Interface mutations in a minibinder designed against methylglyoxal synthase

The target was methylglyoxal synthase, modelled with this sequence: MPPKPRIALIAHDHKKDDIVAFAARHRAFLSQCELLATGTTGGRLIDEVGLDVTRMLSGPWGGDLQIGAQLAEGRVSAVVFLRDPMTPQPHEPDINALVRACDVHNVPCATNVASAELLLAGLARENGAAQAG

The starting binder was: SNSSYGGGRMYRIWERYRERLLREVRERPLDGEEVVELFNEAFEEMGEELEREYEDEDEIYREMSLVIDRIFDDMFEIIEEWRRRRQ

Predicted starting complex, target first:
């Protein structure tokens, strides 16, 4: 059996409603994936969407380092990091470090909902093709 | 020394974990899950230490922001060492 896609889900405070709504729209596919999320985002995905999510650390030293380790190990298929570009985020994961980690390890990274929709549609198509073949 | 050295205490704390992690990947035949777990455990332990060493979360965040790119680079280097040893 091909391995499950592993997807990291992160959102700044003002984008947490957006990532929850996004996850709800894609619940069927996301339920077939291994999911990582930073602490508060992960909590909402579990409670409000019913997904099985591995929660990384929260707080200022952040689960972004833990997600970075998994990116570097090579098992992360995609990152969805919905950020608020207009508001400083003193207690949120550092978007630049995680985006750079994705670039270094050639992992798809979506930083807005439009990109995330396309990214997940692509992953779902690839996963369906692998299952059929 | 002066204020331009912000983040030095944060990096010195990380350096102990970095050295431990590097030693582990050199000495043990780890698989990918095991190497990820080593990092998870190190970050959990470091988090507890940071809570003891700093006044509050704002201070931790400020210090971490100064060195986090370097910590990511160190982590990438350690994991590349692990990958090289598997060959």
């Amino acid at each position: 059996m091909p391995p499950k896609p592993r997807i990291a889900l992160i959102a700044h405070d003002h984008k947490k409603d957006d990532i929850v709504a996004f996850a709800a729209r894609h619940r069927a596919f996301l339920s077939q994936c291994e999911l990582l999320a930073t602490g508060t985002t992960g909590g909402r995905l579990i409670d409000e969407v019913g997904l099985d999510v591995t929660r990384m650390l929260s707080g200022p030293w952040g689960g972004d380092l833990q997600i970075g380790a998994q990116l570097a190990e090579g098992r992360v298929s995609a990152v969805v990091f919905l950020r608020d570009p207009m508001t400083p985020q003193p207690h949120e994961p550092d978007i630049n470090a995680l985006v750079r980690a994705c670039d270094v390890h050639n992992v798809p990274c979506a930083t807005n909902v439009a990109s995330a929709e396309l990214l997940l549609a692509g992953l779902a198509r690839e996963n369906g093709a692998a299952q059929a073949g | 020394s002066n204020s331009s050295y912000g983040g030095g205490r944060m990096y010195r704390i990380w350096e102990r974990y970095r050295e431990r992690l590097l030693r582990e990947v050199r000495e043990r035949p780890l698989d990918g899950e095991e190497v990820v777990e080593l990092f998870n455990e190190a970050f959990e332990e470091m988090g507890e230490e940071l809570e003891r060493e700093y006044e509050d979360e704002d201070e931790i965040y400020r210090e971490m922001s100064l060195v986090i790119d370097r910590i990511f680079d160190d982590m990438f280097e350690i994991i590349e060492e692990w990958r090289r040893r598997r060959q």

All structures and effects on binding are computational predictions, and none was measured.

1. The first variant combined F43->Q in binder helix 2 with Y61->V in helix 3. F43 had rested against target W61, L65 and Q66, while binder Y61 had touched target P60, P90, H91 and E92 and hydrogen-bonded to the backbone of Q89. The modelled interaction got weaker, and the starting design remained the parent sequence. The variant could not be placed reliably on the target. Losing two aromatic rings probably removed useful packing, although their separate costs were unknown.

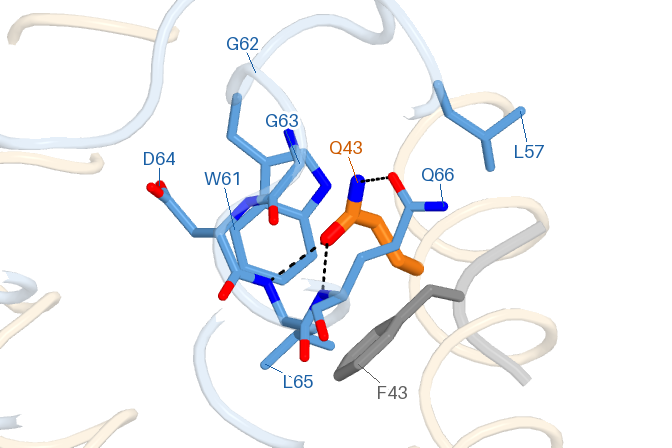
F43->Q is shown with the old side chain in gray, the new one in orange, and target residues, including W61, L65 and Q66, in blue. These views use one predicted model apiece and draw its polar contacts as dashes; the description keeps to bonds found in a majority of the models.

2. G47->F in helix 2 was paired with Y61->M. The glycine had only grazed target W61, whereas the tyrosine had spanned target P60 and the loop from Q89 to E92. The modelled interface improved, and both mutations entered the parent sequence. F47 lay against target L57, W61, G62 and L65, while M61 retained target P60 and H91. The new ring plausibly filled space that glycine had left empty, though its effect was not separated from that of the methionine.

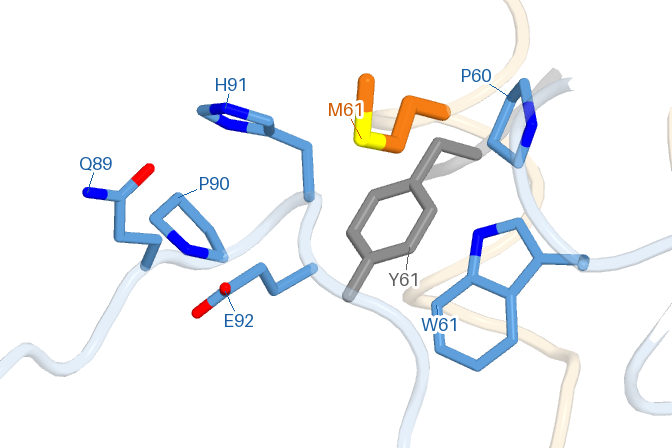
Y61->M is shown beside target P60, W61 and Q89 to E92.

3. This variant carried E33->I in helix 2 with M61->T and I68->M in helix 3. E33 had brushed target R75, M61 had contacted target P60 and H91, and I68 had met target W61 and L65. It was expected to be a much weaker binder and was discarded. I33 touched target R75, T61 touched target W61, and M68 exchanged target L65 for D94. Binder I71 also lost L65, suggesting that poorer burial of this target leucine contributed.

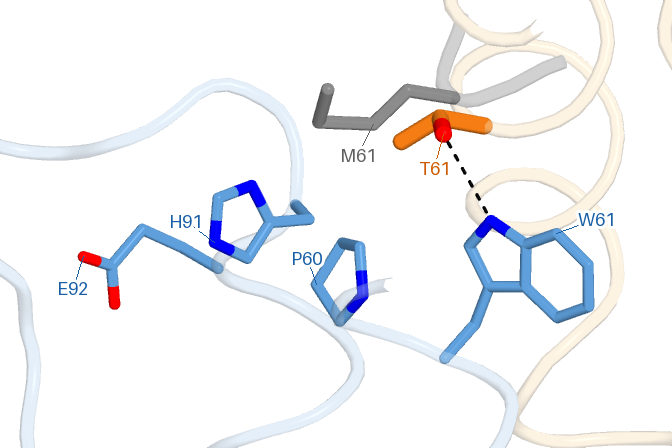
M61->T is shown with target P60, W61, H91 and E92.

4. I68->V and F72->Y altered adjacent turns of helix 3. I68 had contacted target W61 and L65, and F72 had sat among target D64, L65, A97 and L98. The modelled interface deteriorated, so neither mutation was kept. Y72 hydrogen-bonded to the backbone of target D64, but binder V68 and I71 did not reach target L65. The added bond apparently failed to make up for the lost hydrophobic packing.

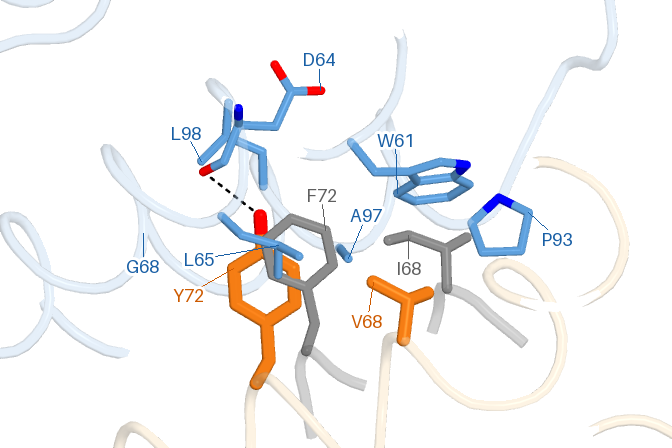
F72->Y and I68->V appear among target W61, D64, L65, A97 and L98.

5. Near the end of helix 3, I79->Y accompanied R83->L. I79 had touched target A69 and A72, and R83 had hydrogen-bonded to the backbone of A72. A much weaker modelled interaction resulted, and the pair was dropped. Y79 gained a hydrogen bond to the backbone of target A69, but L83 made no lasting contact and binder W82 lost target E73. Removing the arginine's bond or crowding this end with a ring may have displaced the helix.

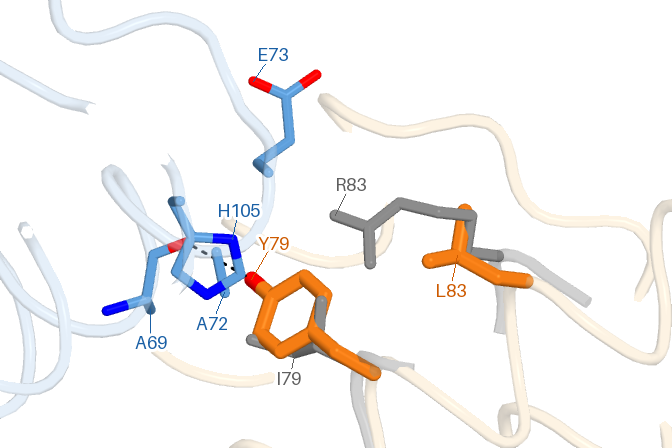
I79->Y and R83->L are shown with target A69, A72, E73 and H105.

6. I60->M and D69->N both lay in helix 3. I60 had no consistent target partner, while D69 had been close to the similarly charged target D94. The modelled interaction got stronger, and this variant became the parent sequence. M60 still lacked a steady contact and N69 only grazed target A97 and R100, but binder F72 gained target A101, and binder F76 gained target V104 and H105. Relief of charge repulsion was a likely explanation, although D69->N was not tested alone.

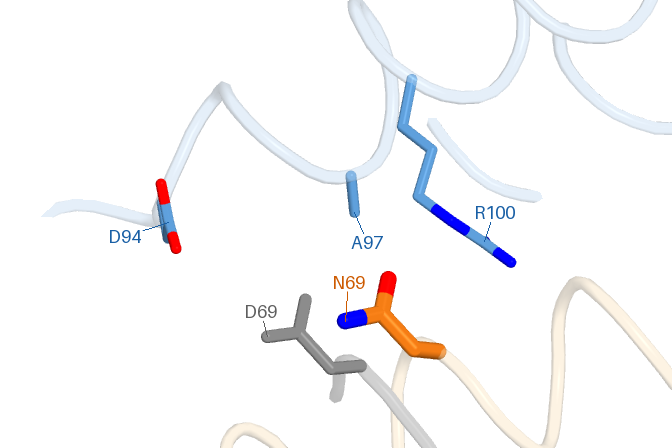
D69->N is shown near target D94, A97 and R100.

7. F43->R and M64->R placed an arginine in each of helices 2 and 3. F43 had lain against target L65 and Q66, and M64 against target W61. The modelled interface deteriorated sharply, and the parent sequence was retained. No dependable arrangement of the complex emerged. Bringing a large charged group up to the hydrophobic target L65 may have been costly, but either arginine could have been responsible.

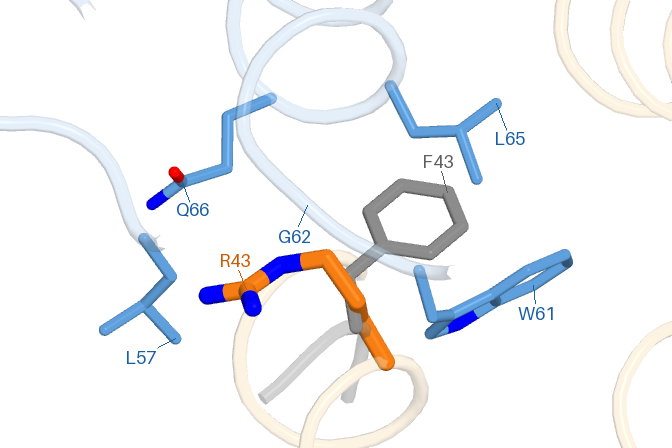
F43->R is shown with target L57, W61, L65 and Q66.

8. F72->D was combined with M75->L in helix 3. F72 had contacted target D64, L65, A97 and A101, and M75 had covered target G68 and A69. The variant was expected to be a far weaker binder and was set aside. Its position on the target was too uncertain to assign contacts. An aspartate would suit this largely nonpolar site poorly and might repel target D64, though the leucine's share remained unknown.

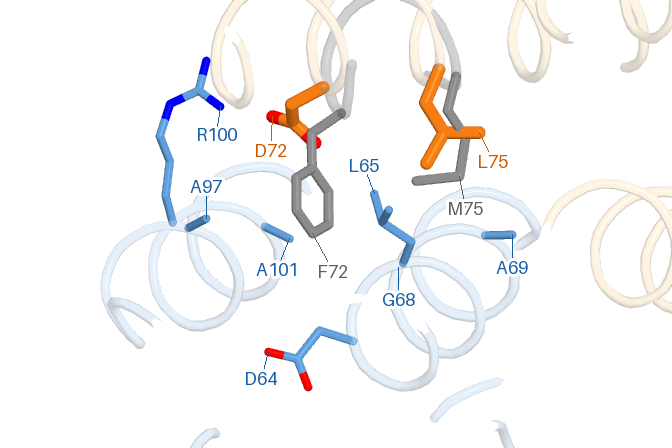
F72->D and M75->L are overlaid on the parent's pose beside target D64, L65, G68, A69 and A101.

9. The mutations here were F47->L and M64->E. F47 had touched target L57, W61, G62 and L65, and M64 had also met target W61. The modelled interaction got much weaker, and neither was carried forward. L47 kept only target L57 and W61, while E64 touched that tryptophan and hydrogen-bonded to its backbone. The leucine probably filled the site less completely, and the glutamate may have brought negative charge too near target D64 and D94.

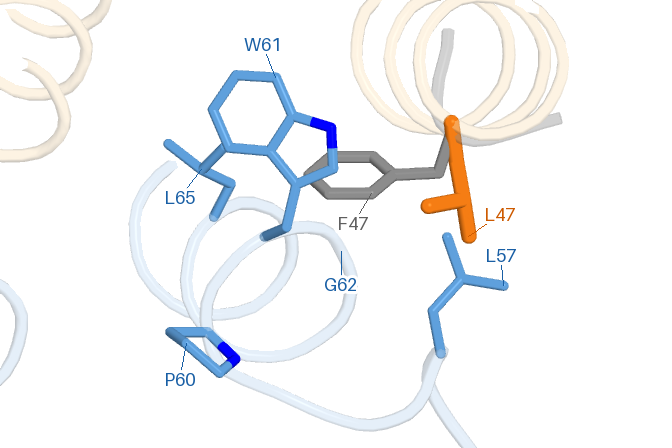
F47->L appears beside target L57, W61, G62 and L65.

10. Tyrosines were introduced by V36->Y in helix 2 and M64->Y. V36 had rested on target Q70 and E73, and M64 on target W61. A large deterioration of the modelled interface followed, leaving the parent sequence unchanged. Y36 hydrogen-bonded to target Q70 and Y64 to target D64, yet binder N40 lost its backbone hydrogen bond with target Q66, and binder F47 and I68 lost target L57 and W61, respectively. The bulky rings may have formed their bonds at their neighbours' expense.

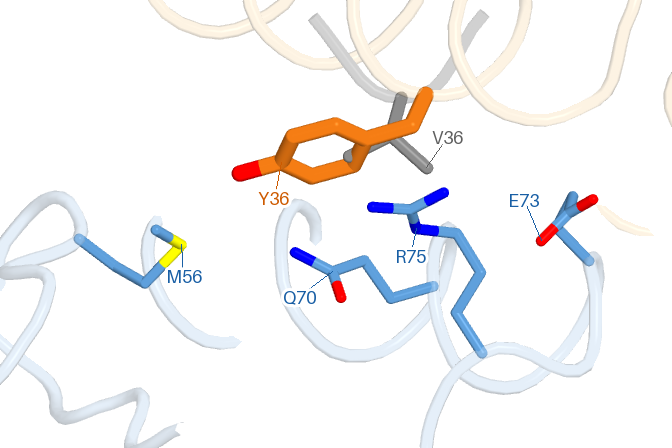
V36->Y is shown with target M56, Q70, E73 and R75.

11. E44->K in helix 2 was tested with F72->L. E44 had touched target L57, and F72 had occupied the site formed by target D64, L65, A97 and A101. This variant was expected to be a weaker binder and was not kept. K44 preserved its contact, but L72 reached only target L65 and A97, and binder I71 lost L65. Leucine seemed too small to replace the ring, although the charge reversal may also have mattered.

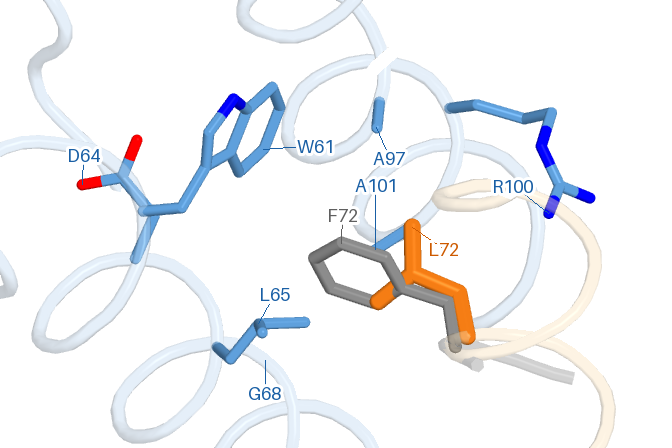
F72->L is shown among target D64, L65, A97 and A101.

12. M61->N, M64->L and R83->I were spread along helix 3. M61 had touched target P60 and W61, M64 had shared that tryptophan, and R83 had bonded to the backbone of target A72. The modelled interface deteriorated greatly, and all three were discarded. With no reliable placement of the binder, contacts could not explain the result, though an isoleucine side chain could not have supplied the arginine's hydrogen bond.

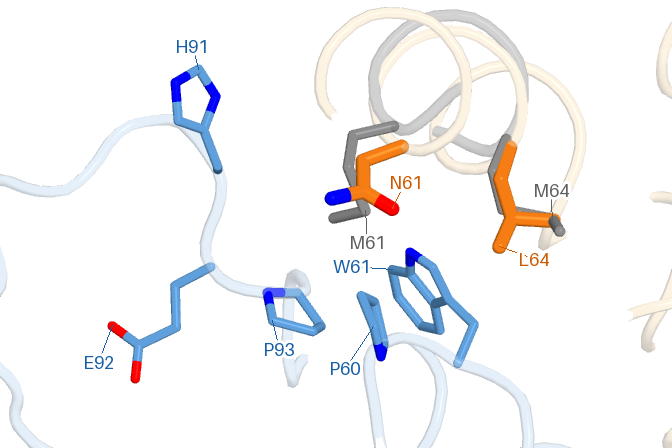
M61->N and M64->L are superimposed on the parent's pose near target P60, W61, H91 and P93.

13. D58->N and I79->R lay toward opposite ends of helix 3. D58 had made no regular contact, whereas I79 had met target A69 and A72. The modelled interaction was essentially unchanged, and the parent sequence stood. N58 brushed target H91, and R79 lay along target A72 and E73, while binder W82 lost E73. The arginine's long aliphatic portion may have replaced some of the isoleucine's packing.

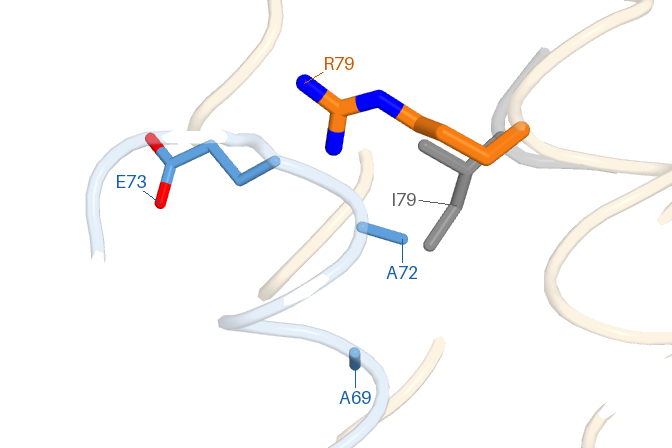
I79->R is shown beside target A69, A72 and E73.

14. F43->L and F76->A replaced a phenylalanine in each of helices 2 and 3. F43 had contacted target L65 and Q66, and F76 had covered target A72, A101, V104 and H105. The variant was expected to be a stronger binder and became the parent sequence. L43 kept both partners, A76 only skimmed target A72 and H105, and binder F72 gained target G68. These contacts did not readily explain the gain, but smaller side chains may have let the helices settle closer to the target.

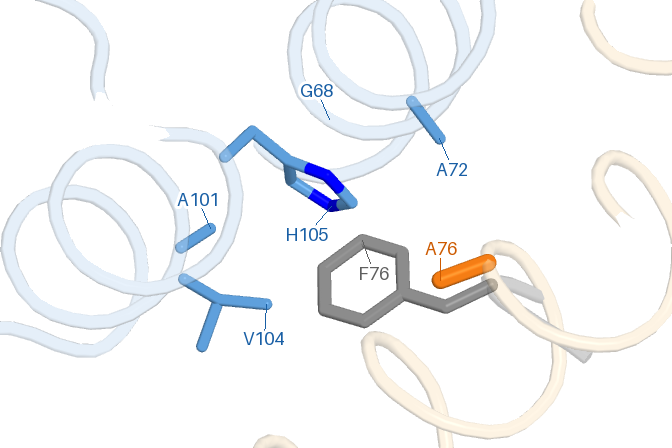
F76->A is shown with target A72, A101, V104 and H105.

15. N40->E in helix 2 was joined by S65->N in helix 3. N40 had touched target Q66 and shared a backbone hydrogen bond with it, while S65 had scarcely reached target D94. The modelled interaction got weaker, and the variant was dropped. E40 kept its contacts and added a hydrogen bond to target Q70, and N65 bonded to target W61. The added bonds left the decline unexplained.

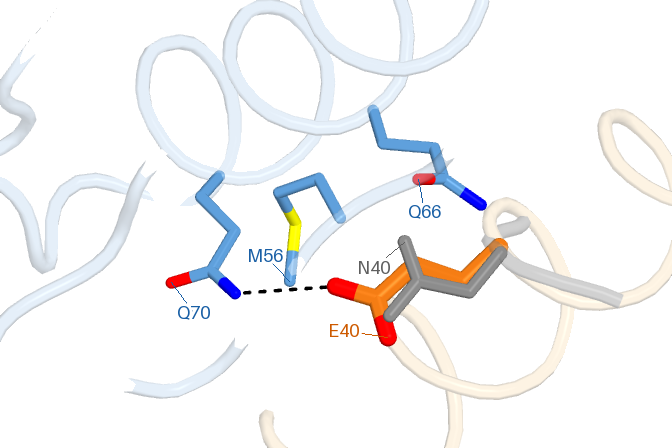
N40->E appears with target M56, Q66 and Q70.

16. N40->D was paired with D58->L. N40 had engaged target Q66 through packing and a backbone hydrogen bond, and D58 had no steady partner. The modelled interface stayed about the same, so neither mutation was adopted. D40 made a different hydrogen bond to target Q66, and L58 just reached target P90. One polar contact had apparently replaced another, with position 58 remaining peripheral.

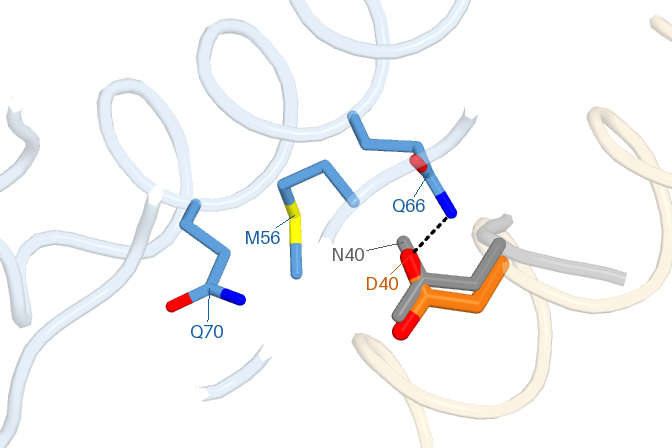
N40->D is shown beside target M56, Q66 and Q70.

17. This variant combined N40->E, M64->K and M75->I. N40 had engaged target Q66, M64 had touched target W61, and M75 had lain across target L65, G68 and A69. The modelled interface improved, and all three were kept. K64 formed salt bridges with target D64 and D94 and hydrogen-bonded to the backbone of G59 and P60. E40 added target M56 and Q70, I75 retained target L65 and A69, and binder E57 and M60 took up contact with target W61. Lysine plausibly complemented this site of carboxylates and backbone carbonyls, although no single mutation could be credited.

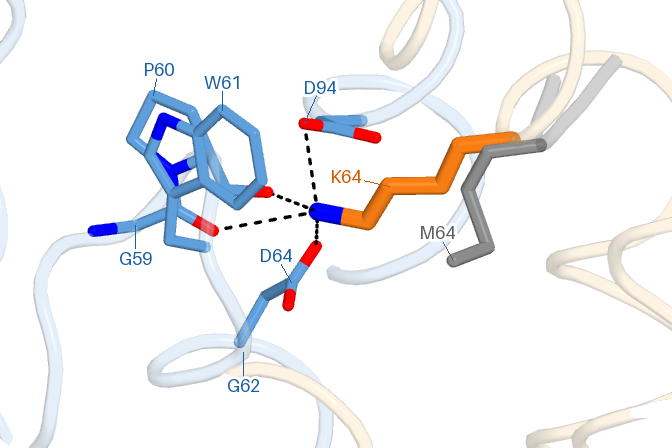
M64->K is shown among target G59, P60, W61, D64 and D94.

Variant 17 was the best design overall, with a confidently predicted interface, and was expected to be a much stronger binder than the starting design. It carried N40->E, F43->L, G47->F, I60->M, Y61->M, M64->K, D69->N, M75->I and F76->A.

Its sequence was: SNSSYGGGRMYRIWERYRERLLREVRERPLDGEEVVELFEEALEEMFEELEREYEDEDEMMREKSLVINRIFDDIAEIIEEWRRRRQ

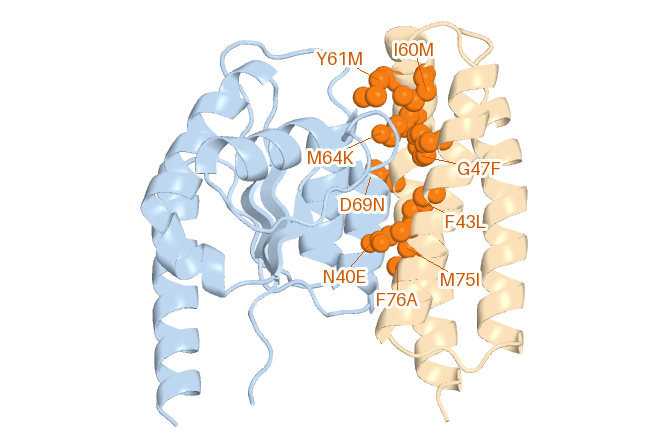
The final complex is shown with the target in pale blue, the binder in pale orange, and side chains that differ from the start as orange spheres.

The predictions favored a binder that enclosed target L65 with hydrophobic side chains from helices 2 and 3, namely L43, F47, I68, I71, F72 and I75. Because mutations always came in groups, each positional preference remained an inference. Phenylalanine was favored at binder positions 47 and 72, whereas leucine sufficed at 43 and alanine at 76. Methionine suited position 61 beside target P60, where variants with valine, threonine or asparagine all fared worse.

Around this core, the predictions favored side chains compatible with the acidic target D64 and D94: lysine at binder position 64 and neutral asparagine at 69. Positive charge alone was no guarantee, since the variant with arginines at 43 and 64 fared poorly. Keeping binder R83 bonded to the backbone of target A72 was also favored. The changes to avoid were polar or charged residues at binder positions 43 and 72, smaller side chains at 47, 68 and 72, and tyrosines at 36, 64, 72 or 79, whose new hydrogen bonds came with lost packing elsewhere.